Editing a nanobody against a DUF357 domain-containing protein

The target is a DUF357 domain-containing protein from a Micrarchaeota archaeon.

Target sequence: MQKSRAEKSLKKLYSRIDDSKSLGHHSRYPDVFNLAMQYAGDAAYYFKKEDYFSSFGCSDYAYGLLDALLILEGKKGDFPE

Starting nanobody, numbered sequentially rather than by an antibody scheme: QVQLQESGGGLVQAGDSLRLSCAASGRTFSISEMGWFRQAPGKEREFVAGIDWFGIITHYADFVKGRFTISRDNVKNTVYLQMNSLKPEDTAVYYCAAARKFSFRLTVETVDYWGQGTQVTVSS

Predicted complex (target, then binder):
Amino acid sequence: MQKSRAEKSLKKLYSRIDDSKSLGHHSRYPDVFNLAMQYAGDAAYYFKKEDYFSSFGCSDYAYGLLDALLILEGKKGDFPE
Amino acid sequence: QVQLQESGGGLVQAGDSLRLSCAASGRTFSISEMGWFRQAPGKEREFVAGIDWFGIITHYADFVKGRFTISRDNVKNTVYLQMNSLKPEDTAVYYCAAARKFSFRLTVETVDYWGQGTQVTVSS
């Protein structure tokens, strides 16, 4: 798995985490937000280990969890990426 | 609004070690990356080391060559720079830096918040 693709995925995930934090998702949807944060930490861990395949998978899943919260609140258009 | 306060600078001899600390306060929840820069007299401020929110992904300038280690205490919102095998050329003001965006490499342009700096002087 390509390192640069994993880097790009992690950058996007950190940006989406910031979006969710600014909207208060950590308070309103703690179970989903906390699960996303667990996968985000795993993505960083695997990236450090140079396991870019696992890093990308964890990052993509975490991103999807947070993206779903934006969709539920009708906010997806405000945060395209 | 984030405030960064450095500590741990001082005068040491070549070969000594020194540990810098940077305590972050305010809206630290929004910070994705923290790190250290340095600036010697007459030179541009240059990147030293960076670390992500989780304290896992680290990045170092080439001149560090394993002599410095960045780490993060997530409970205290504090980032450390352990500086070993110090050389006179390491003499500079060291600045703590924080960025809202994670870029894998801090630059002067990507940094959102700066500390006031702590002087490190290494005599031969």

All structures and outcomes described here are computed predictions, not laboratory measurements.

1. Phe54His, in the binder's CDR2, is predicted to bind much more weakly than the parent, which for now is the starting nanobody. Phe54 lies against Tyr14, Met37, Ala40 and Gly41 of the target, a largely nonpolar patch where small helical residues leave room for a ring. With histidine, the complex cannot be modelled reliably, so there are no new contacts to compare. A smaller, more polar ring probably suits this surface poorly. Phe54 stays.

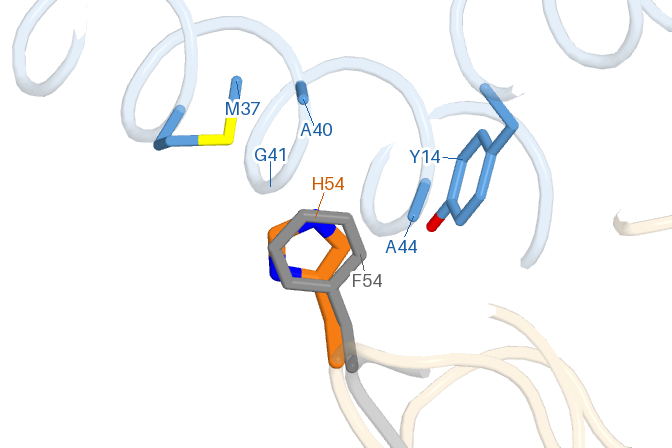
Phe54His beside target Tyr14, Met37, Ala40, Gly41 and Ala44, with the old side chain in gray, the new one in orange and target residues in blue. Only one of the repeated predictions is pictured each time, with dashes for its possible hydrogen bonds; the discussion ignores those that don't recur across predictions.

2. Lys101Glu, in CDR3, leaves predicted binding about the same. Neither side chain makes a lasting contact with the target, which may be why a full reversal of charge matters so little. Elsewhere, the binder's Phe54 loses touch with target Met37, at no evident cost. The edit is not kept.

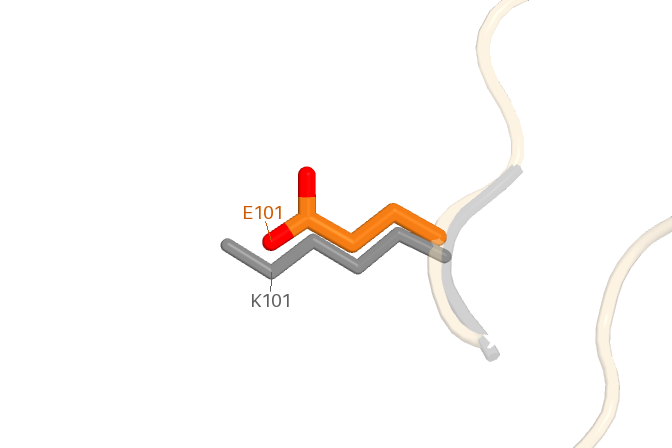
Lys101Glu, with no target residue near enough to be drawn.

3. With Ser103Asp, also in CDR3, the variant is expected to bind about as tightly as the parent. The serine only grazes target Lys11, whereas aspartate rests against it and forms a salt bridge. The binder's Asp52 also gains packing against target Tyr14. An added charge pair need not help, since both partners give up favorable interactions with water to form it, and the two effects may cancel here. The parent is unchanged.

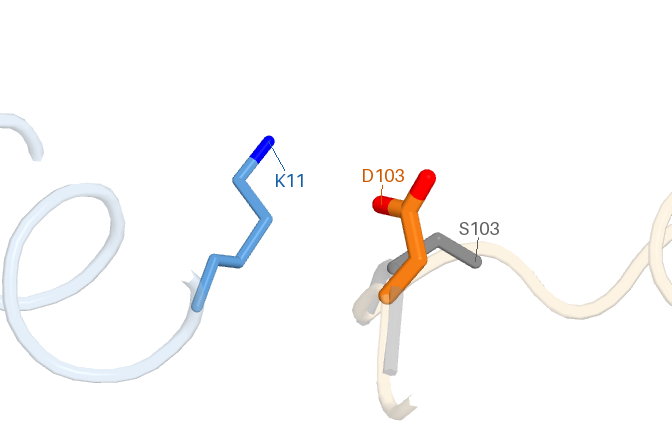
Ser103Asp next to target Lys11.

4. Phe54Tyr is predicted to bind more weakly. Tyrosine keeps the ring that meets target Tyr14, Met37, Ala40 and Gly41 in the parent and adds only a hydroxyl, yet the variant has no dependable modelled position on the target. One reading is that the patch has neither space nor a hydrogen-bonding partner for that group, so being aromatic is not enough. The edit is dropped.

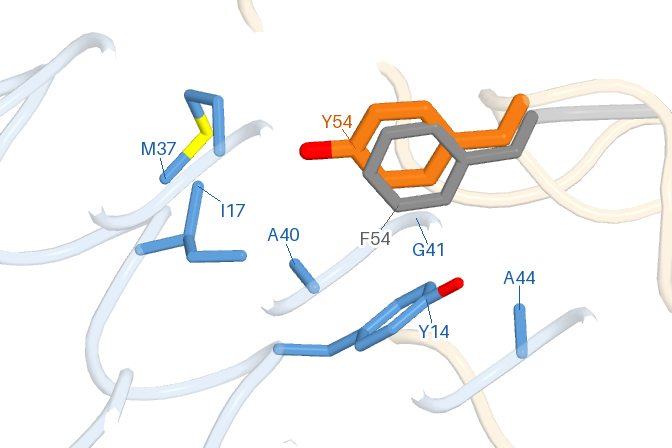
Phe54Tyr among target Tyr14, Ile17, Met37, Ala40, Gly41 and Ala44.

5. Phe29Gln, in CDR1, makes no appreciable difference to predicted binding. Phe29 leans on target Lys21 and His26 and has a backbone hydrogen bond to Lys21. Glutamine keeps the bond but loses the packing. Around target Tyr14, the binder's Asp52 gains contact while Ser32 loses it. The ring at position 29 seems dispensable in this parent, but replacing it brings no benefit, and it remains.

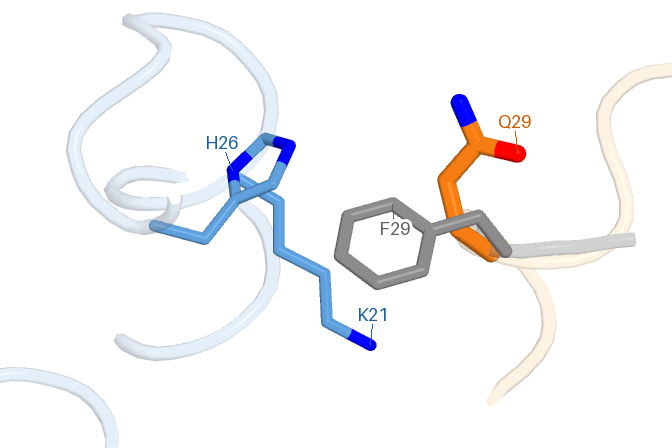
Phe29Gln near target Lys21 and His26.

6. For Phe54Ile, the prediction is weaker binding. The parent's contacts with target Tyr14, Met37, Ala40 and Gly41 give way to a complex too uncertain to interpret. Isoleucine is thoroughly hydrophobic, so polarity alone cannot account for the losses at this position. Shape probably matters too, as a short, branched side chain cannot cover the same surface as a flat ring. Phe54 is retained.

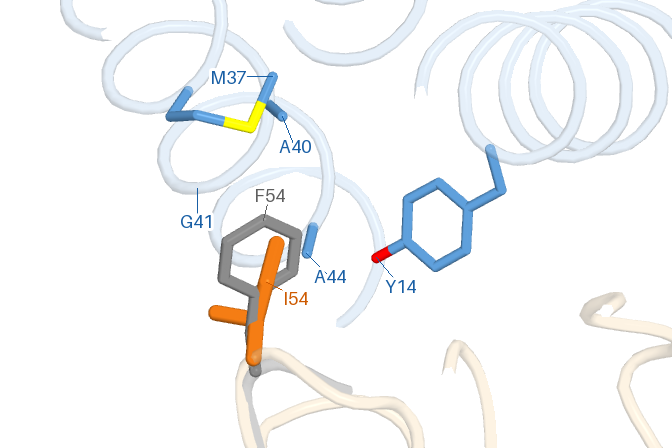
Phe54Ile with target Tyr14, Met37, Ala40, Gly41 and Ala44.

7. Phe29Ser is computed to bind much as the parent does. Serine only brushes target Lys21, giving up the backbone hydrogen bond as well as the packing on Lys21 and His26. As with glutamine, the binder's Asp52 gains contact with target Tyr14 and Ser32 loses it. This part of CDR1 appears to contribute little in the starting nanobody, which continues as the parent.

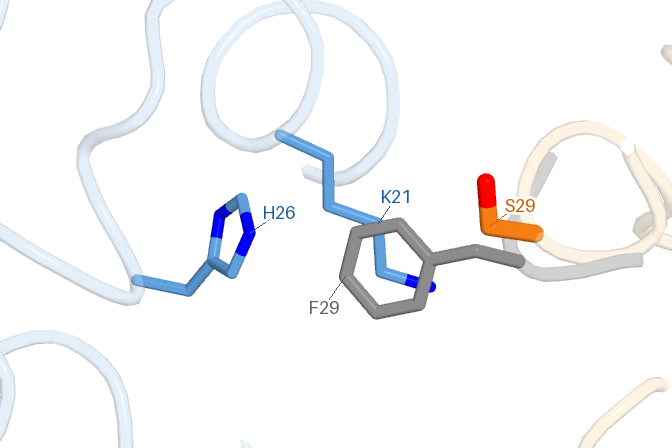
Phe29Ser near target Lys21 and His26.

8. Ile56Leu, in CDR2, is predicted to bind more tightly. Both side chains sit against target Ala44, Tyr45 and Lys48, whose methyl group, ring and long carbon chain suit a nonpolar partner. The new contact is elsewhere, between the binder's Trp53 and target Tyr14. Leucine has the same size as isoleucine but branches farther from the backbone, which may let the loop settle more snugly. This variant becomes the parent.

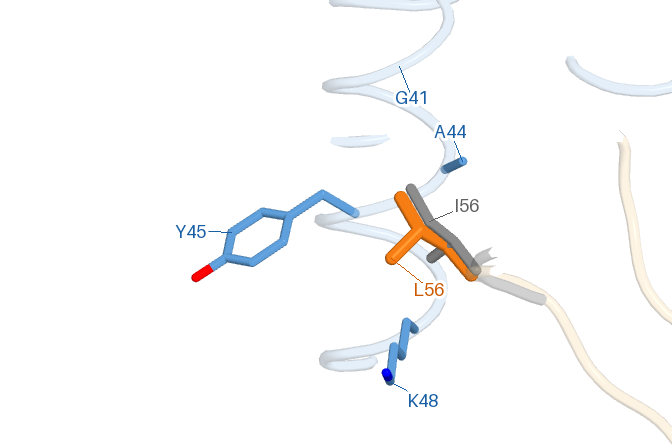
Ile56Leu beside target Gly41, Ala44, Tyr45 and Lys48.

9. Ser32Asn, in CDR1, is expected to bind more tightly than the Leu56 parent. Asparagine preserves the serine's packing on target Tyr14 and adds a hydrogen bond to target Lys21, plausibly because its amide reaches farther and offers an oxygen to the lysine's amino group. In CDR3, the binder's Lys101 also comes to rest against target Asp18. Either new contact could contribute. The parent now carries Asn32 and Leu56.

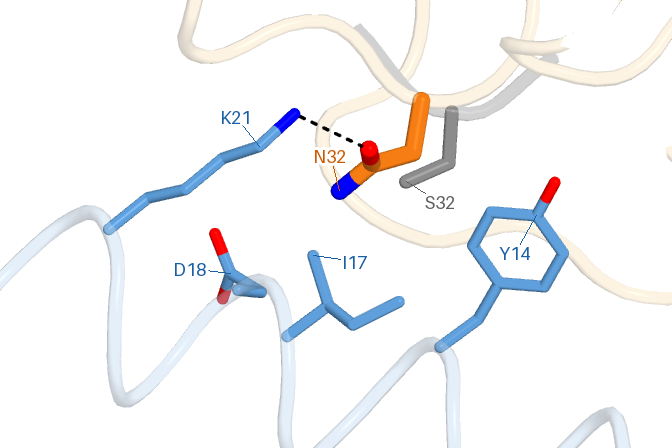
Ser32Asn with target Tyr14, Ile17, Asp18 and Lys21.

10. Phe29Asp gives a variant predicted to bind far more weakly. In the current parent, Phe29 nestles against target Lys21, His26 and Phe33. Aspartate retains only the backbone hydrogen bond to Lys21 and forms no salt bridge with it. The binder also loses the bond from Asn32 to target Lys21 and the contact of Lys101 with target Asp18, both gained in the previous step. The ring may now help hold that arrangement together. The edit is discarded.

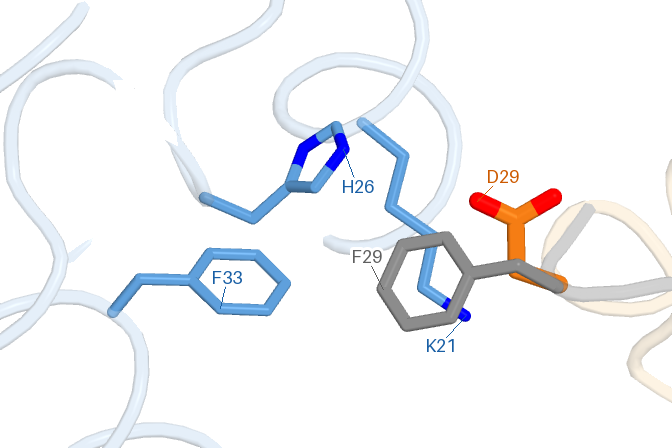
Phe29Asp near target Lys21, His26 and Phe33.

11. Phe102Met, in CDR3, is modelled as binding much more weakly. Methionine still touches target Tyr14, as phenylalanine does, but the binder's Asn32 no longer does. The contacts alone hardly explain so large a drop. A rigid aromatic ring may fit the tyrosine and support neighboring residues in a way that a flexible chain cannot. Phe102 stays.

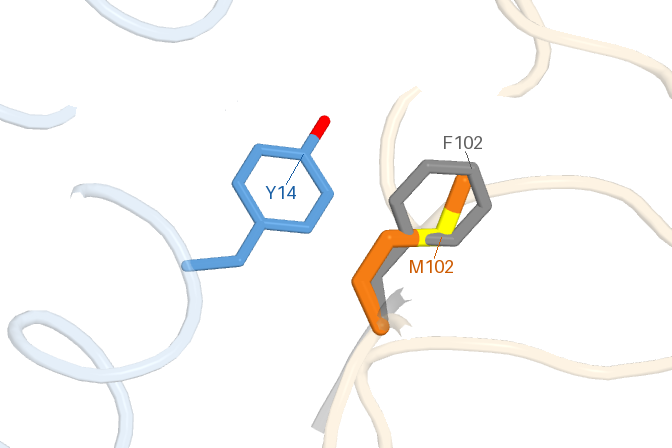
Phe102Met against target Tyr14.

12. With Asp52Ile, in CDR2, predicted binding is far weaker. The parent's aspartate both hydrogen-bonds to target Tyr14 and lies against it, while the variant cannot be placed on the target with any certainty. Isoleucine has no side-chain group able to pair with a tyrosine hydroxyl, so the lost bond is a likely cause, although a change in loop shape is also possible. The parent keeps Asp52.

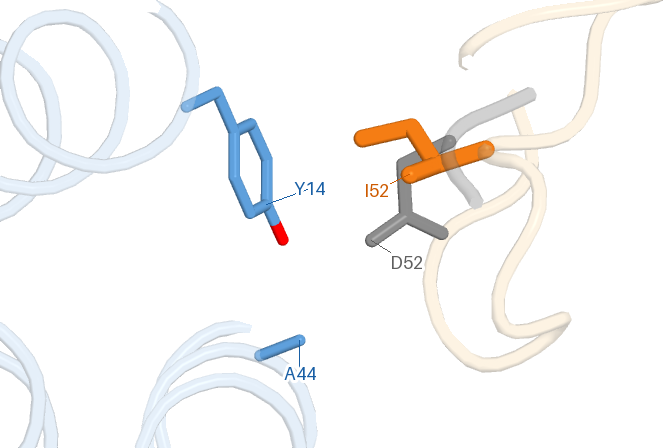
Asp52Ile beside target Tyr14 and Ala44.

13. Phe29Ser, now made in the parent with Asn32 and Leu56, is predicted to bind much more weakly. The backbone hydrogen bond to target Lys21 survives, but the packing on Lys21, His26 and Phe33 goes. So do the links from binder Asn32 to target Lys21 and from binder Lys101 to target Asp18. Uncharged serine thus has the same effect as aspartate, which points to the missing ring as the cause. This very edit is neutral in variant 7, so a residue's value can depend on the rest of the binder. Phe29 is kept.

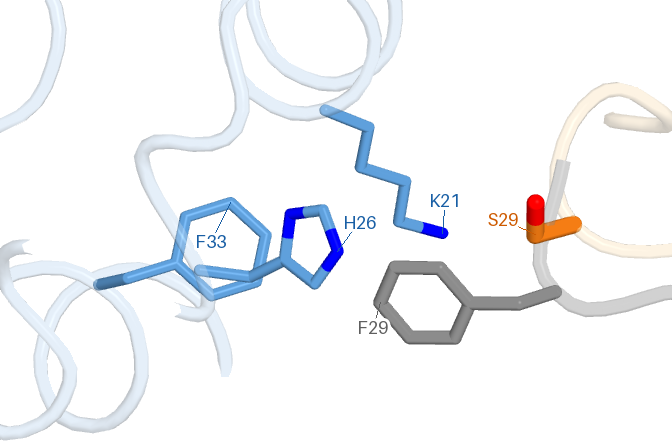
Phe29Ser with target Lys21, His26 and Phe33.

14. Phe54Val is computed to bind far more weakly than the parent. No trustworthy model of the complex emerges once the ring is taken from target Tyr14, Met37, Ala40 and Gly41. Valine is probably too small to fill the space. Together with histidine, tyrosine and isoleucine, it suggests a site that needs a side chain both flat and nonpolar. The edit is not carried forward.

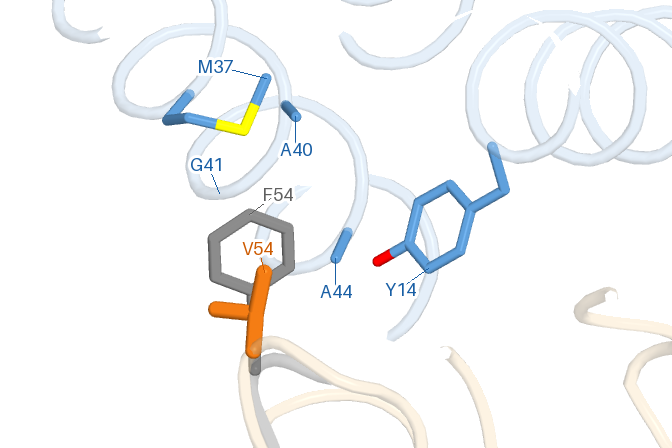
Phe54Val among target Tyr14, Met37, Ala40, Gly41 and Ala44.

15. For Lys101Tyr, the prediction is much weaker binding. In this parent, the CDR3 lysine lies along target Ser15 and Asp18, and with tyrosine the binder's placement becomes uncertain. A bulky, neutral ring may fit poorly where a slender, positive side chain sits beside an acid. Glutamate is tolerated here in variant 2, but in a parent whose Lys101 has no stable hold on the target. Lys101 remains.

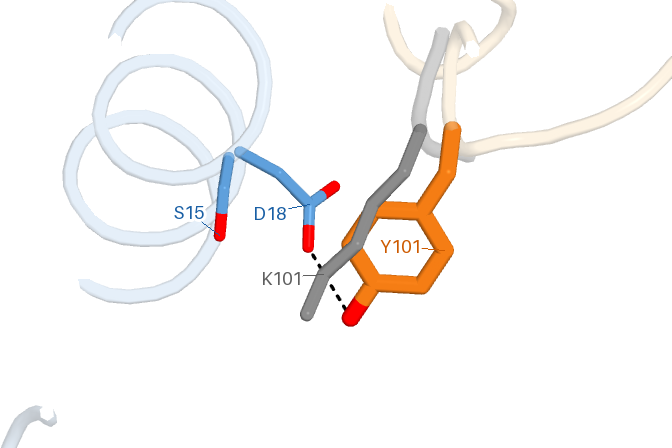
Lys101Tyr next to target Ser15 and Asp18.

16. Arg100Gly, in CDR3, is expected to bind far more weakly. Arginine lies against target Asp18 and forms a salt bridge with it, whereas glycine scarcely reaches it. The binder's Lys101 takes up a salt bridge to Asp18, but this does not make up the predicted loss. Arginine's packing may matter alongside its charge, and glycine may also loosen the loop. The parent is unchanged.

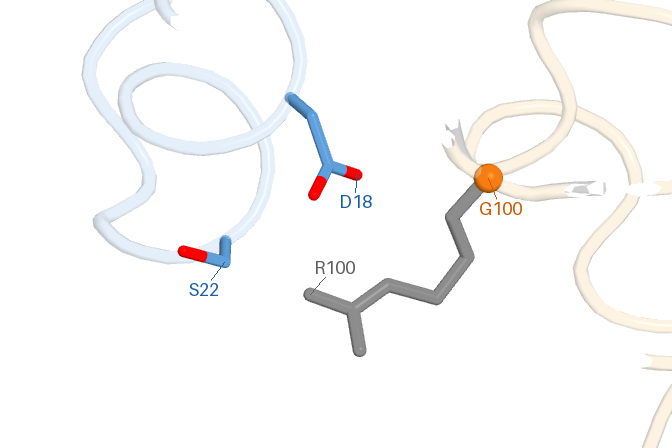
Arg100Gly near target Asp18 and Ser22.

17. Arg105Asp, in CDR3, is predicted to bind more tightly. Neither residue has a persistent contact with the target, so the effect appears indirect. Elsewhere, binder Ile57 gains packing on target Leu10, binder Lys101 forms a hydrogen bond to target Ser15, and binder Ser103 settles against target Lys11. Reversing the charge may alter the loop's shape or ease repulsion from lysines on this face of the target, but the contacts do not establish either explanation. The edit is kept.

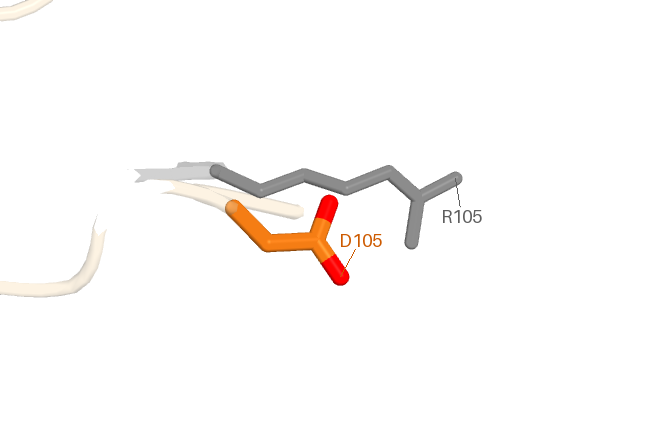
Arg105Asp, with no target residue close enough to appear.

The best design overall is variant 17, which combines Ser32Asn, Ile56Leu and Arg105Asp. It is predicted to bind much more tightly than the starting nanobody, and its interface is modelled with confidence.

Final sequence: QVQLQESGGGLVQAGDSLRLSCAASGRTFSINEMGWFRQAPGKEREFVAGIDWFGLITHYADFVKGRFTISRDNVKNTVYLQMNSLKPEDTAVYYCAAARKFSFDLTVETVDYWGQGTQVTVSS

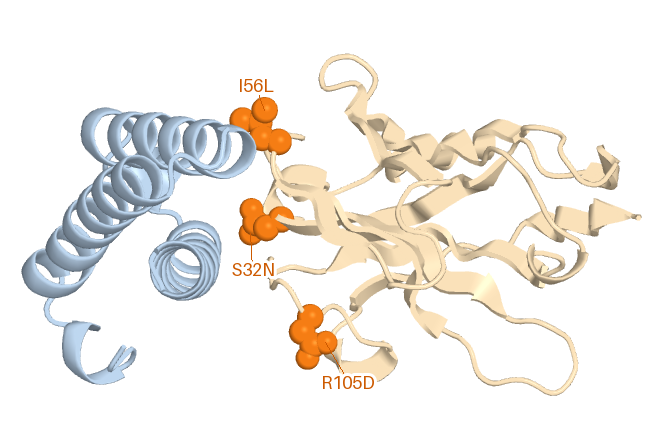
The whole final complex, with the target in pale blue, the binder in pale orange and the side chains that differ from the start as orange spheres.

The predictions favor a binder that surrounds Tyr14 on the target's helical face. The binder's Asn32, Asp52, Trp53, Phe54 and Phe102 all meet this residue. Position 54 does best with phenylalanine, whose flat, nonpolar ring also covers target Met37, Ala40, Gly41 and Ala44. Position 52 favors the hydrogen-bonding aspartate over isoleucine, and position 102 favors an aromatic ring over methionine. At position 56, leucine is preferred to isoleucine against target Ala44, Tyr45 and Lys48. The binder's Ile57 and Phe104 extend the nonpolar contact to target Leu10 and Phe47, though neither is tested by an edit.

Along the polar side of the site, the predictions favor a hydrogen bond from binder Asn32 to target Lys21, apparently supported by the Phe29 ring against target Lys21, His26 and Phe33. They also favor long, positive side chains at binder positions 100 and 101, facing target Asp18 and Ser15, and aspartate over arginine at 105, outside the direct interface. Adding a salt bridge from position 103 to target Lys11 brings no predicted gain in the starting nanobody. The edits to avoid are those that replace the phenyl rings at 54 and 102, remove the polar group at 52, strip the side chain from 100, put a bulky ring at 101, or trade Phe29 for a small polar residue once Asn32 and Leu56 are in place.